Q: The target is a bacterial hemerythrin-like domain-containing protein.

Target sequence: MNAHSTSSDARAVAQASCLEHQILDHVKQALRVTLQWKAPAFGLSRKISSVQFTTKSFMRHLERMMDLEEDEGYMDAVRQQKPNMEHRVQRLEQQHEEFRAIIEELRPEVAALTVLPAERAQVVCHRLVDLLNRVDQHDVEEIELLQQALVCDEGGEG

Starting minibinder: MSDFERFKAYYSRQISLDELKQVIESLKILERIYEEQGDEEKAREARRQVELYEEVRRKIKAL

A: Every structure and outcome here is computed rather than measured.

Q: The first variant makes the binder substitutions Q14→D and Y53→S. Q14's backbone hydrogen-bonds to target R64, while Y53 lies against target I23 and hydrogen-bonds to H26. What happens?

A: It ranks lower than the starting design. The binder docks differently, with D14 making no lasting contact and S53 beside target R46. Losing the tyrosine's ring may remove an anchor, though either substitution could be responsible.

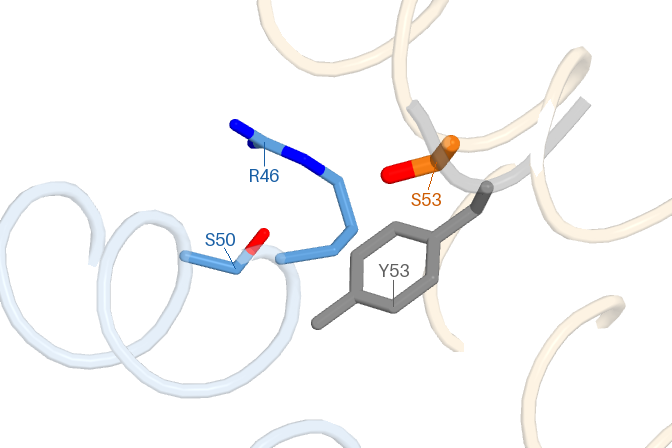
Y53→S in overlay near target R46 and S50, with the old side chain gray, the new one orange and target residues blue. These views use one predicted model apiece and draw its polar contacts as dashes; a bond that most other predictions lack is treated as absent in the text.

Q: What about S26→K with I33→E? S26 grazes target A30, F53, T54 and S57, and I33 rests on target V33, T34 and W37.

A: Predicted affinity is far lower, and no reliable placement emerges. Lysine may be too long for the space at 26, and glutamate puts a charge against a largely nonpolar patch.

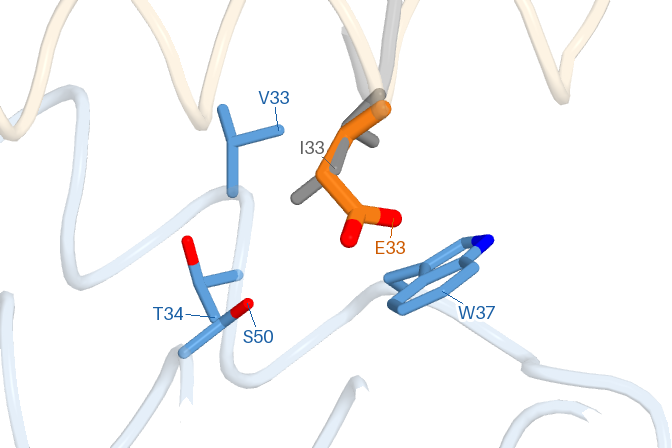
I33→E, overlaid beside target V33, T34, W37 and S50.

Q: Next come R13→Q, E19→K and I33→V, the last at that same patch. R13 has no regular partner, while E19 forms salt bridges with target R60 and R64.

A: The variant underperforms badly in silico, with no dependable docking. Charge reversal at 19 is the likeliest cause, since lysine would face two arginines.

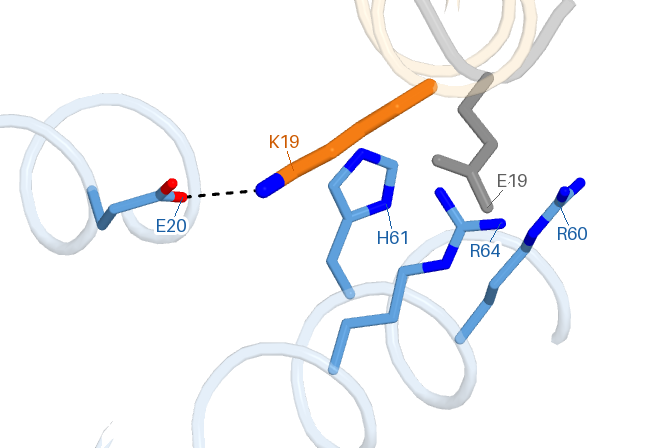
E19→K with target E20, R60, H61 and R64.

Q: And R13→E, Q22→R and V23→R? R13 is free of the target, Q22 leans on target F53, and V23 nestles among target I23, V27 and H61.

A: The modelled interface deteriorates sharply, and the binder's position becomes uncertain. Arginine at 23 probably forces a long, charged side chain into a site suited to a compact, hydrophobic one.

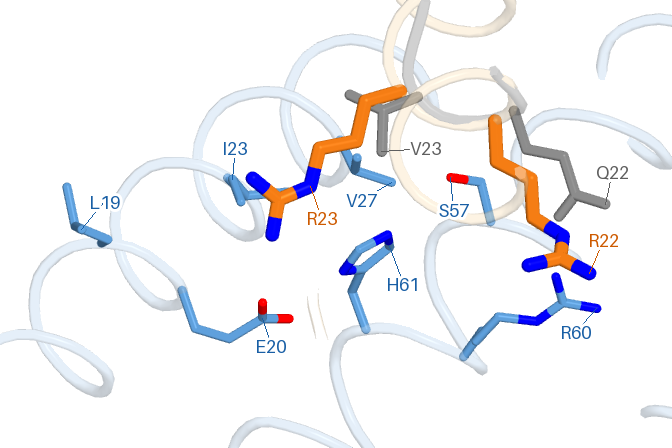
V23→R and Q22→R, overlaid near target I23, V27, S57, R60 and H61.

Q: Suppose V23→R, at that same site, comes with R13→F instead?

A: This also ranks far lower, without a credible docked arrangement. Since R13 makes no stable target contact, suspicion falls more firmly on the shared V23→R.

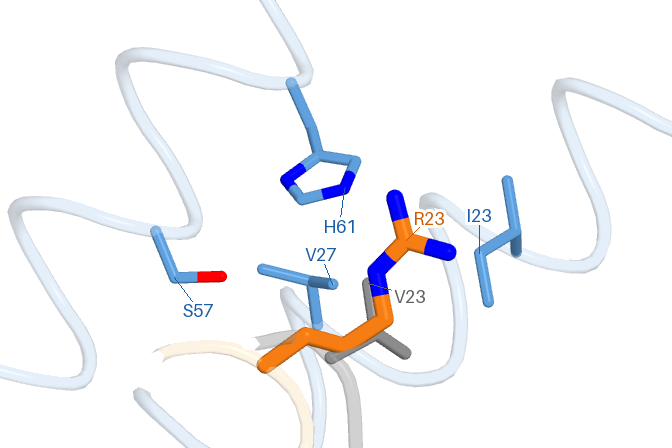
V23→R with target I23, V27, S57 and H61.

Q: How do Y11→F and Q37→M fare? Y11 touches target I23, and Q37 just reaches target W37.

A: Predicted affinity is higher, and this becomes the current lead. F11 keeps the contact with target I23, while M37 settles against target W37. Both substitutions remove polar groups beside hydrophobic residues, so either could supply the gain.

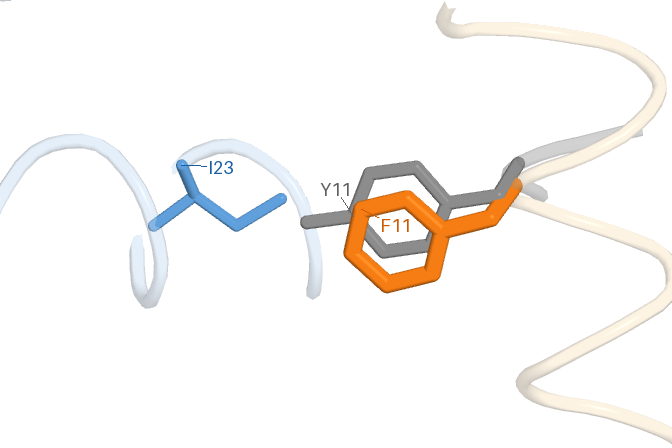
Y11→F beside target I23.

Q: On that background, what of Y10→W, I15→Y and L27→S? Y10 meets target A16, I15 sits by target H61 and R64, and L27 lies on target H26.

A: It underperforms the current lead in silico. W10 covers target A12 and A16, and Y15 hydrogen-bonds to target E20 while touching I23 and H61. S27, however, loses target H26, which may outweigh those additions.

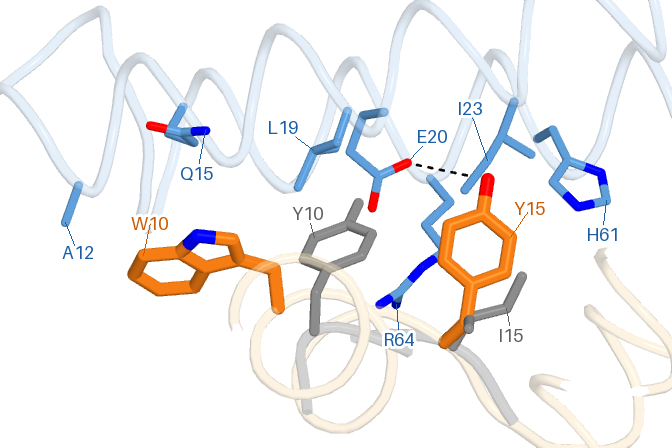
Y10→W and I15→Y near target A12, E20, I23, H61 and R64.

Q: Now Q14→M, R32→F and I33→T. Q14 has its backbone bond to target R64, R32 sits near the similarly charged target R46, and I33 contacts target T34 and W37.

A: The modelled interface improves, and all three join the current lead. M14 keeps the backbone bond and reaches target A16 and L68. F32 lies against target W37 and R46, and T33 against target V33 and W37. Added nonpolar contact and relief of repulsion plausibly compensate for the salt bridge lost between binder E36 and target R46.

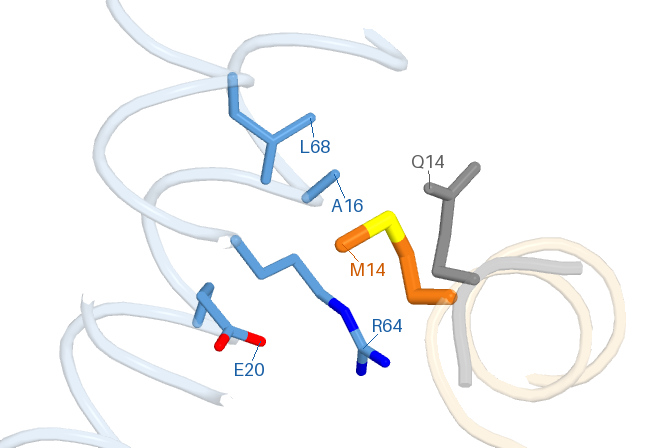
Q14→M with target A16, E20, R64 and L68.

Q: What follows from I15→S, F32→R and E36→A? I15 now only skims target I23, H61 and R64. F32 touches target W37 and R46, and E36 touches that tryptophan too.

A: The set is predicted to be tolerated, ranking about level, and the current lead stays. S15 hydrogen-bonds to target R64, A36 still meets target W37, and R32 hardly reaches target R46. The new bond may offset lost packing, or F32 may contribute less than its contacts suggest.

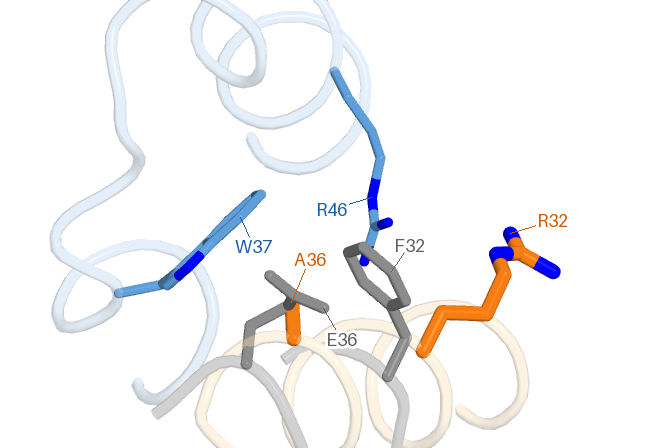
F32→R and E36→A beside target W37 and R46.

Q: Consider S26→L, L27→T and I29→S. S26 has only glancing contacts, L27 rests on target H26, and I29 fits against target S50, F53 and T54.

A: They are predicted to be very damaging. The binder shifts, and its V23 loses target I23. L26 meets target F53, while T27 and S29 hydrogen-bond to target H26 and S50, respectively. Crowding at 26 and lost hydrophobic bulk at 27 and 29 probably cost more than those bonds return.

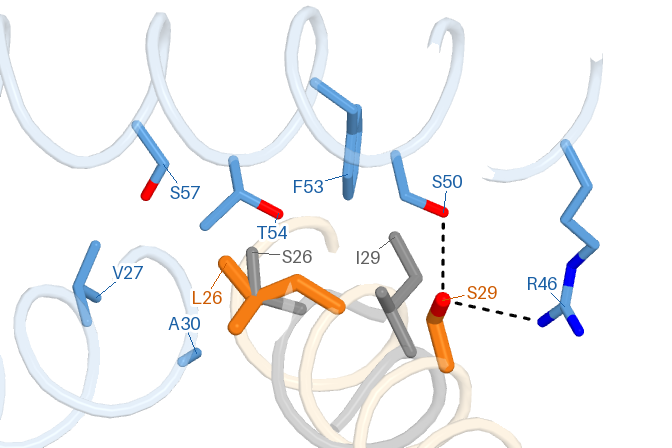
S26→L and I29→S near target A30, S50, F53, T54 and S57.

Q: And I29→F, L30→I and Y34→D? I29 occupies the site just described, L30 covers target Q29, A30 and V33, and Y34 hydrogen-bonds to target Q29 and touches V33.

A: The variant ranks far lower, and the prediction cannot place it with confidence. Reshaping two close-fitting side chains while swapping a ring for a short acid may disrupt this whole stretch.

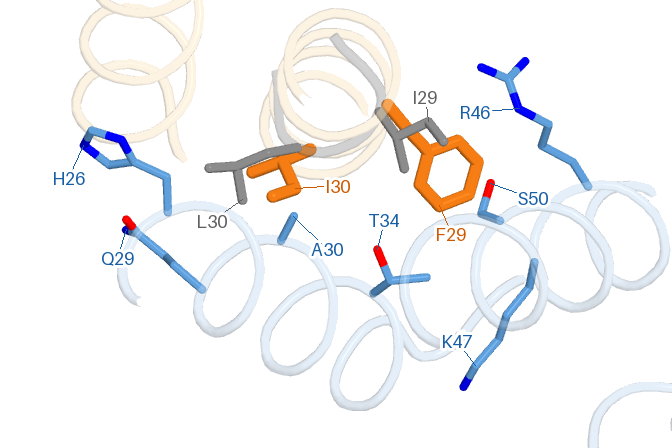
I29→F and L30→I, overlaid near target Q29, A30, T34 and S50.

Q: D3→L, V50→I and V56→A all replace residues with no persistent target contact. What is the result?

A: This outperforms the current lead in silico and replaces it. L3 only brushes target L19, and I50 and A56 stay off the interface. Elsewhere, binder R6 gains a hydrogen bond to target Q22, F7 reaches target I23, and Y10 trades target A12 for L19, which binder F11 leaves. The first helix may be seated better, but the substituted residues' own contacts do not explain the gain.

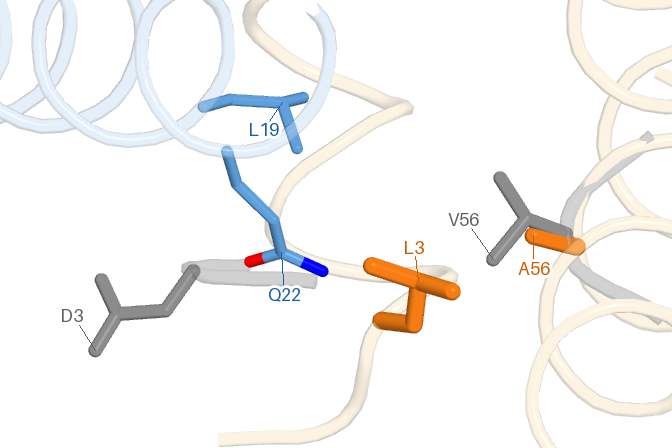
D3→L and V56→A in overlay, with target L19 and Q22.

Q: What about I29→E with E36→K? I29 lies on target S50, F53 and T54, and E36 on target W37.

A: Predicted affinity is much lower. E29 keeps those neighbours, adding a salt bridge to target R46 and a hydrogen bond to S50, and K36 stays on target W37. Yet the binder shifts, and its R6 and F7 lose their grip on target Q22, L19 and I23. The new polar pairing may pull it out of register.

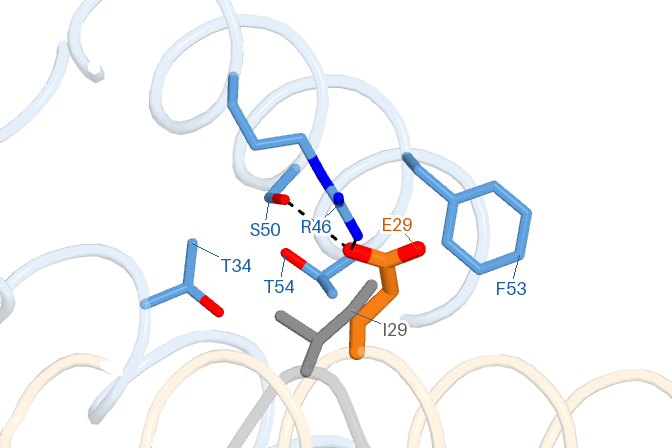
I29→E with target T34, R46, S50, F53 and T54.

Q: Next are R6→K, M14→L and Q22→M. R6 touches target L19 and hydrogen-bonds to target Q22. M14 contacts target R64 and L68, and binder Q22 meets target F53 and hydrogen-bonds to R60.

A: The ranking is essentially unchanged, so none is kept. K6 loses contact, L14 retains the backbone bond to target R64 and touches L19 and E20, and M22 stretches along target F53, K56, S57 and R60. Extra packing seems to balance the lost hydrogen bonds.

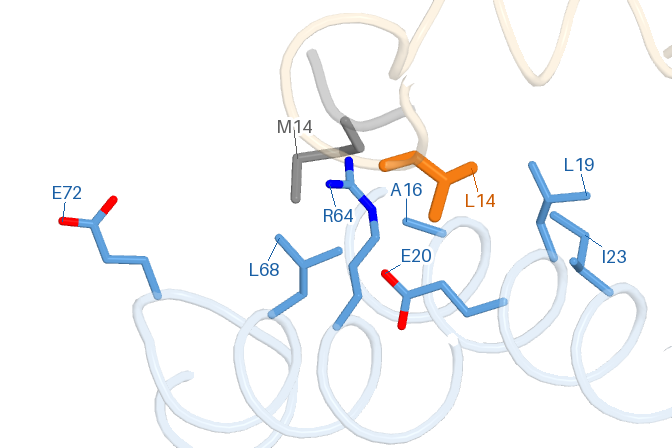
M14→L near target L19, E20, R64 and L68.

Q: What if I29→E is combined with E36→M and Q49→M? I29 and E36 start as before, and Q49 rests on target H26.

A: The modelled interface deteriorates severely. M36 and M49 keep the old partners, but E29 again pairs with target R46, the binder shifts, and its R6 and F7 lose the same contacts. The repetition points to I29→E, despite its attractive salt bridge.

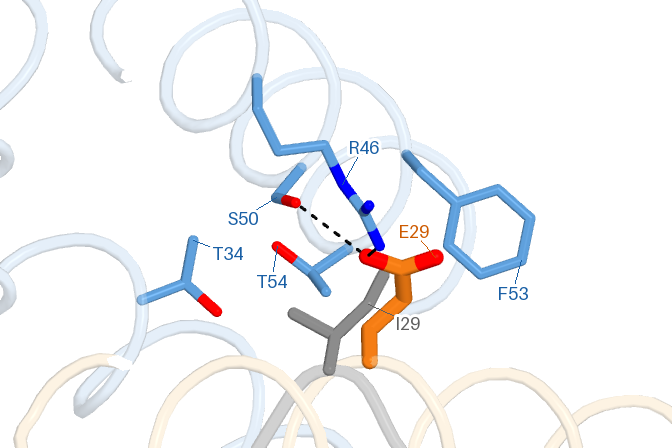
I29→E among target R46, S50, F53 and T54.

Q: How about L3→Y, F32→L and E36→K? L3 grazes target L19, F32 contacts target W37 and R46, and E36 contacts the same tryptophan.

A: This ranks far lower. None of the new side chains holds a target contact, and binder F7 and V23 both lose target I23. F32 and E36 were replaced earlier without a net penalty, so the particular replacements probably matter, perhaps lysine's positive charge near target R46.

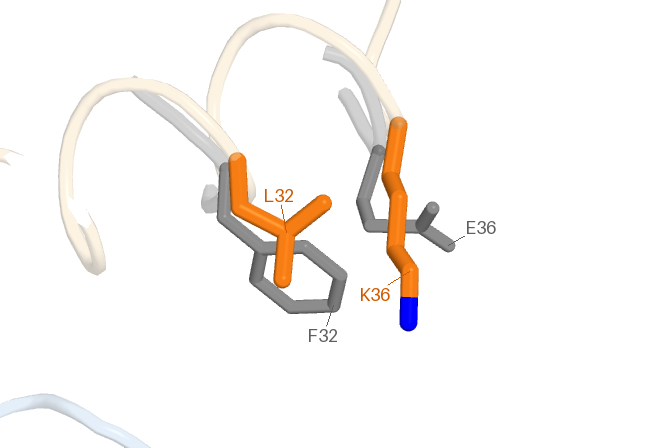
F32→L and E36→K in overlay, with no target residue close enough to draw.

Q: And F7→M with D18→N? F7 spans target L19 and I23, while D18 is only marginally in contact with target R60.

A: Predicted affinity is lower. Neither new residue stays in contact, binder R6 loses its bond to target Q22, and Y10 leaves target A16 and L19. The rigid ring of F7 probably steadies this helix better than a flexible methionine.

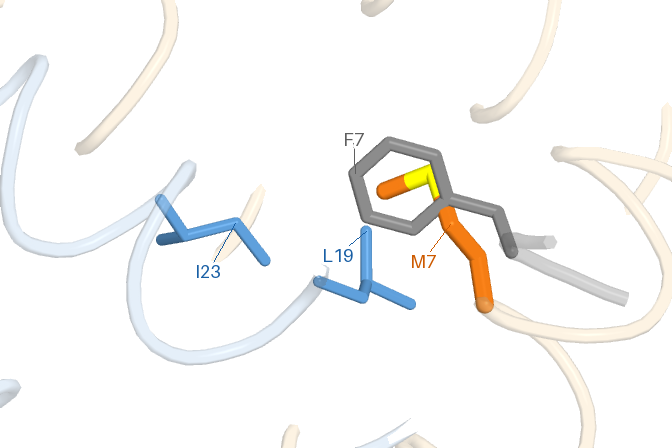
F7→M beside target L19 and I23.

Q: What do E19→Q and L30→Y do? E19 lies along target R60 and forms a salt bridge with R64, and L30 covers target Q29, A30 and V33.

A: The pair is predicted to be highly damaging. Q19 touches target H61 and R64 without a salt bridge. Y30 keeps the leucine's neighbours, but binder Y34 loses its bond to target Q29, and binder Q22 leaves target F53. Lost charge, excess bulk or both could explain it.

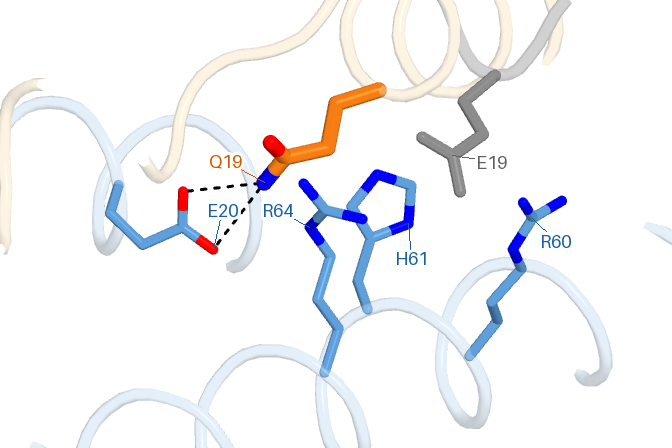
E19→Q with target E20, R60, H61 and R64.

Q: Which design is best overall?

A: The current lead, carrying D3→L, Y11→F, Q14→M, R32→F, I33→T, Q37→M, V50→I and V56→A. It ranks far higher than the start, and its interface is confidently predicted.

Final sequence: MSLFERFKAYFSRMISLDELKQVIESLKILEFTYEEMGDEEKAREARRQIELYEEARRKIKAL

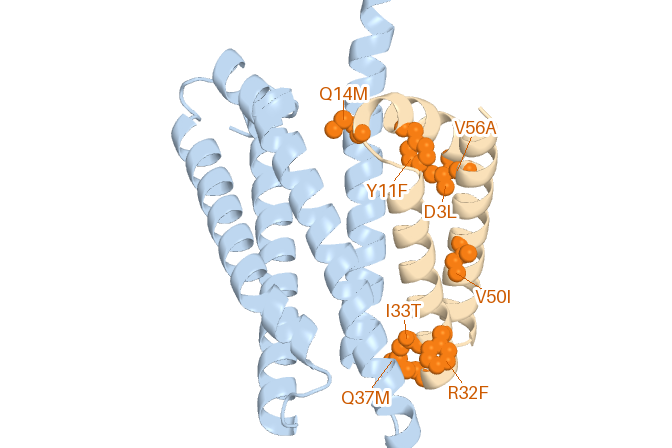
The final complex, with the target pale blue, the binder pale orange and side chains that differ from the start as orange spheres.

Q: So what does this target want from a binder?

A: The predictions favor a hydrophobic stripe along the binder's second helix, though grouped substitutions make each position's role an inference. V23 fits target I23, V27 and H61, L27 lies on target H26, I29 on target F53, and L30 on target A30 and V33. Position 26 appears to need a small residue, like the serine that hydrogen-bonds to target S57. At one end, an acid at 19 suits target R60 and R64. At the other, uncharged F32, T33 and M37 surround target W37, although 32 allows some variation.

On the flanks, the predictions favor aromatic F7 and Y10 by target L19, methionine or leucine at 14, and tyrosines at 34 and 53 that hydrogen-bond to target Q29 and H26. They disfavor charge at 23, 29 or 33, bulk at 26 or 30, small polar residues at 27 or 29, lysine at 36, and loss of the acid at 19. Above all, avoid gaining a hydrogen bond or salt bridge at the expense of the central hydrophobic fit.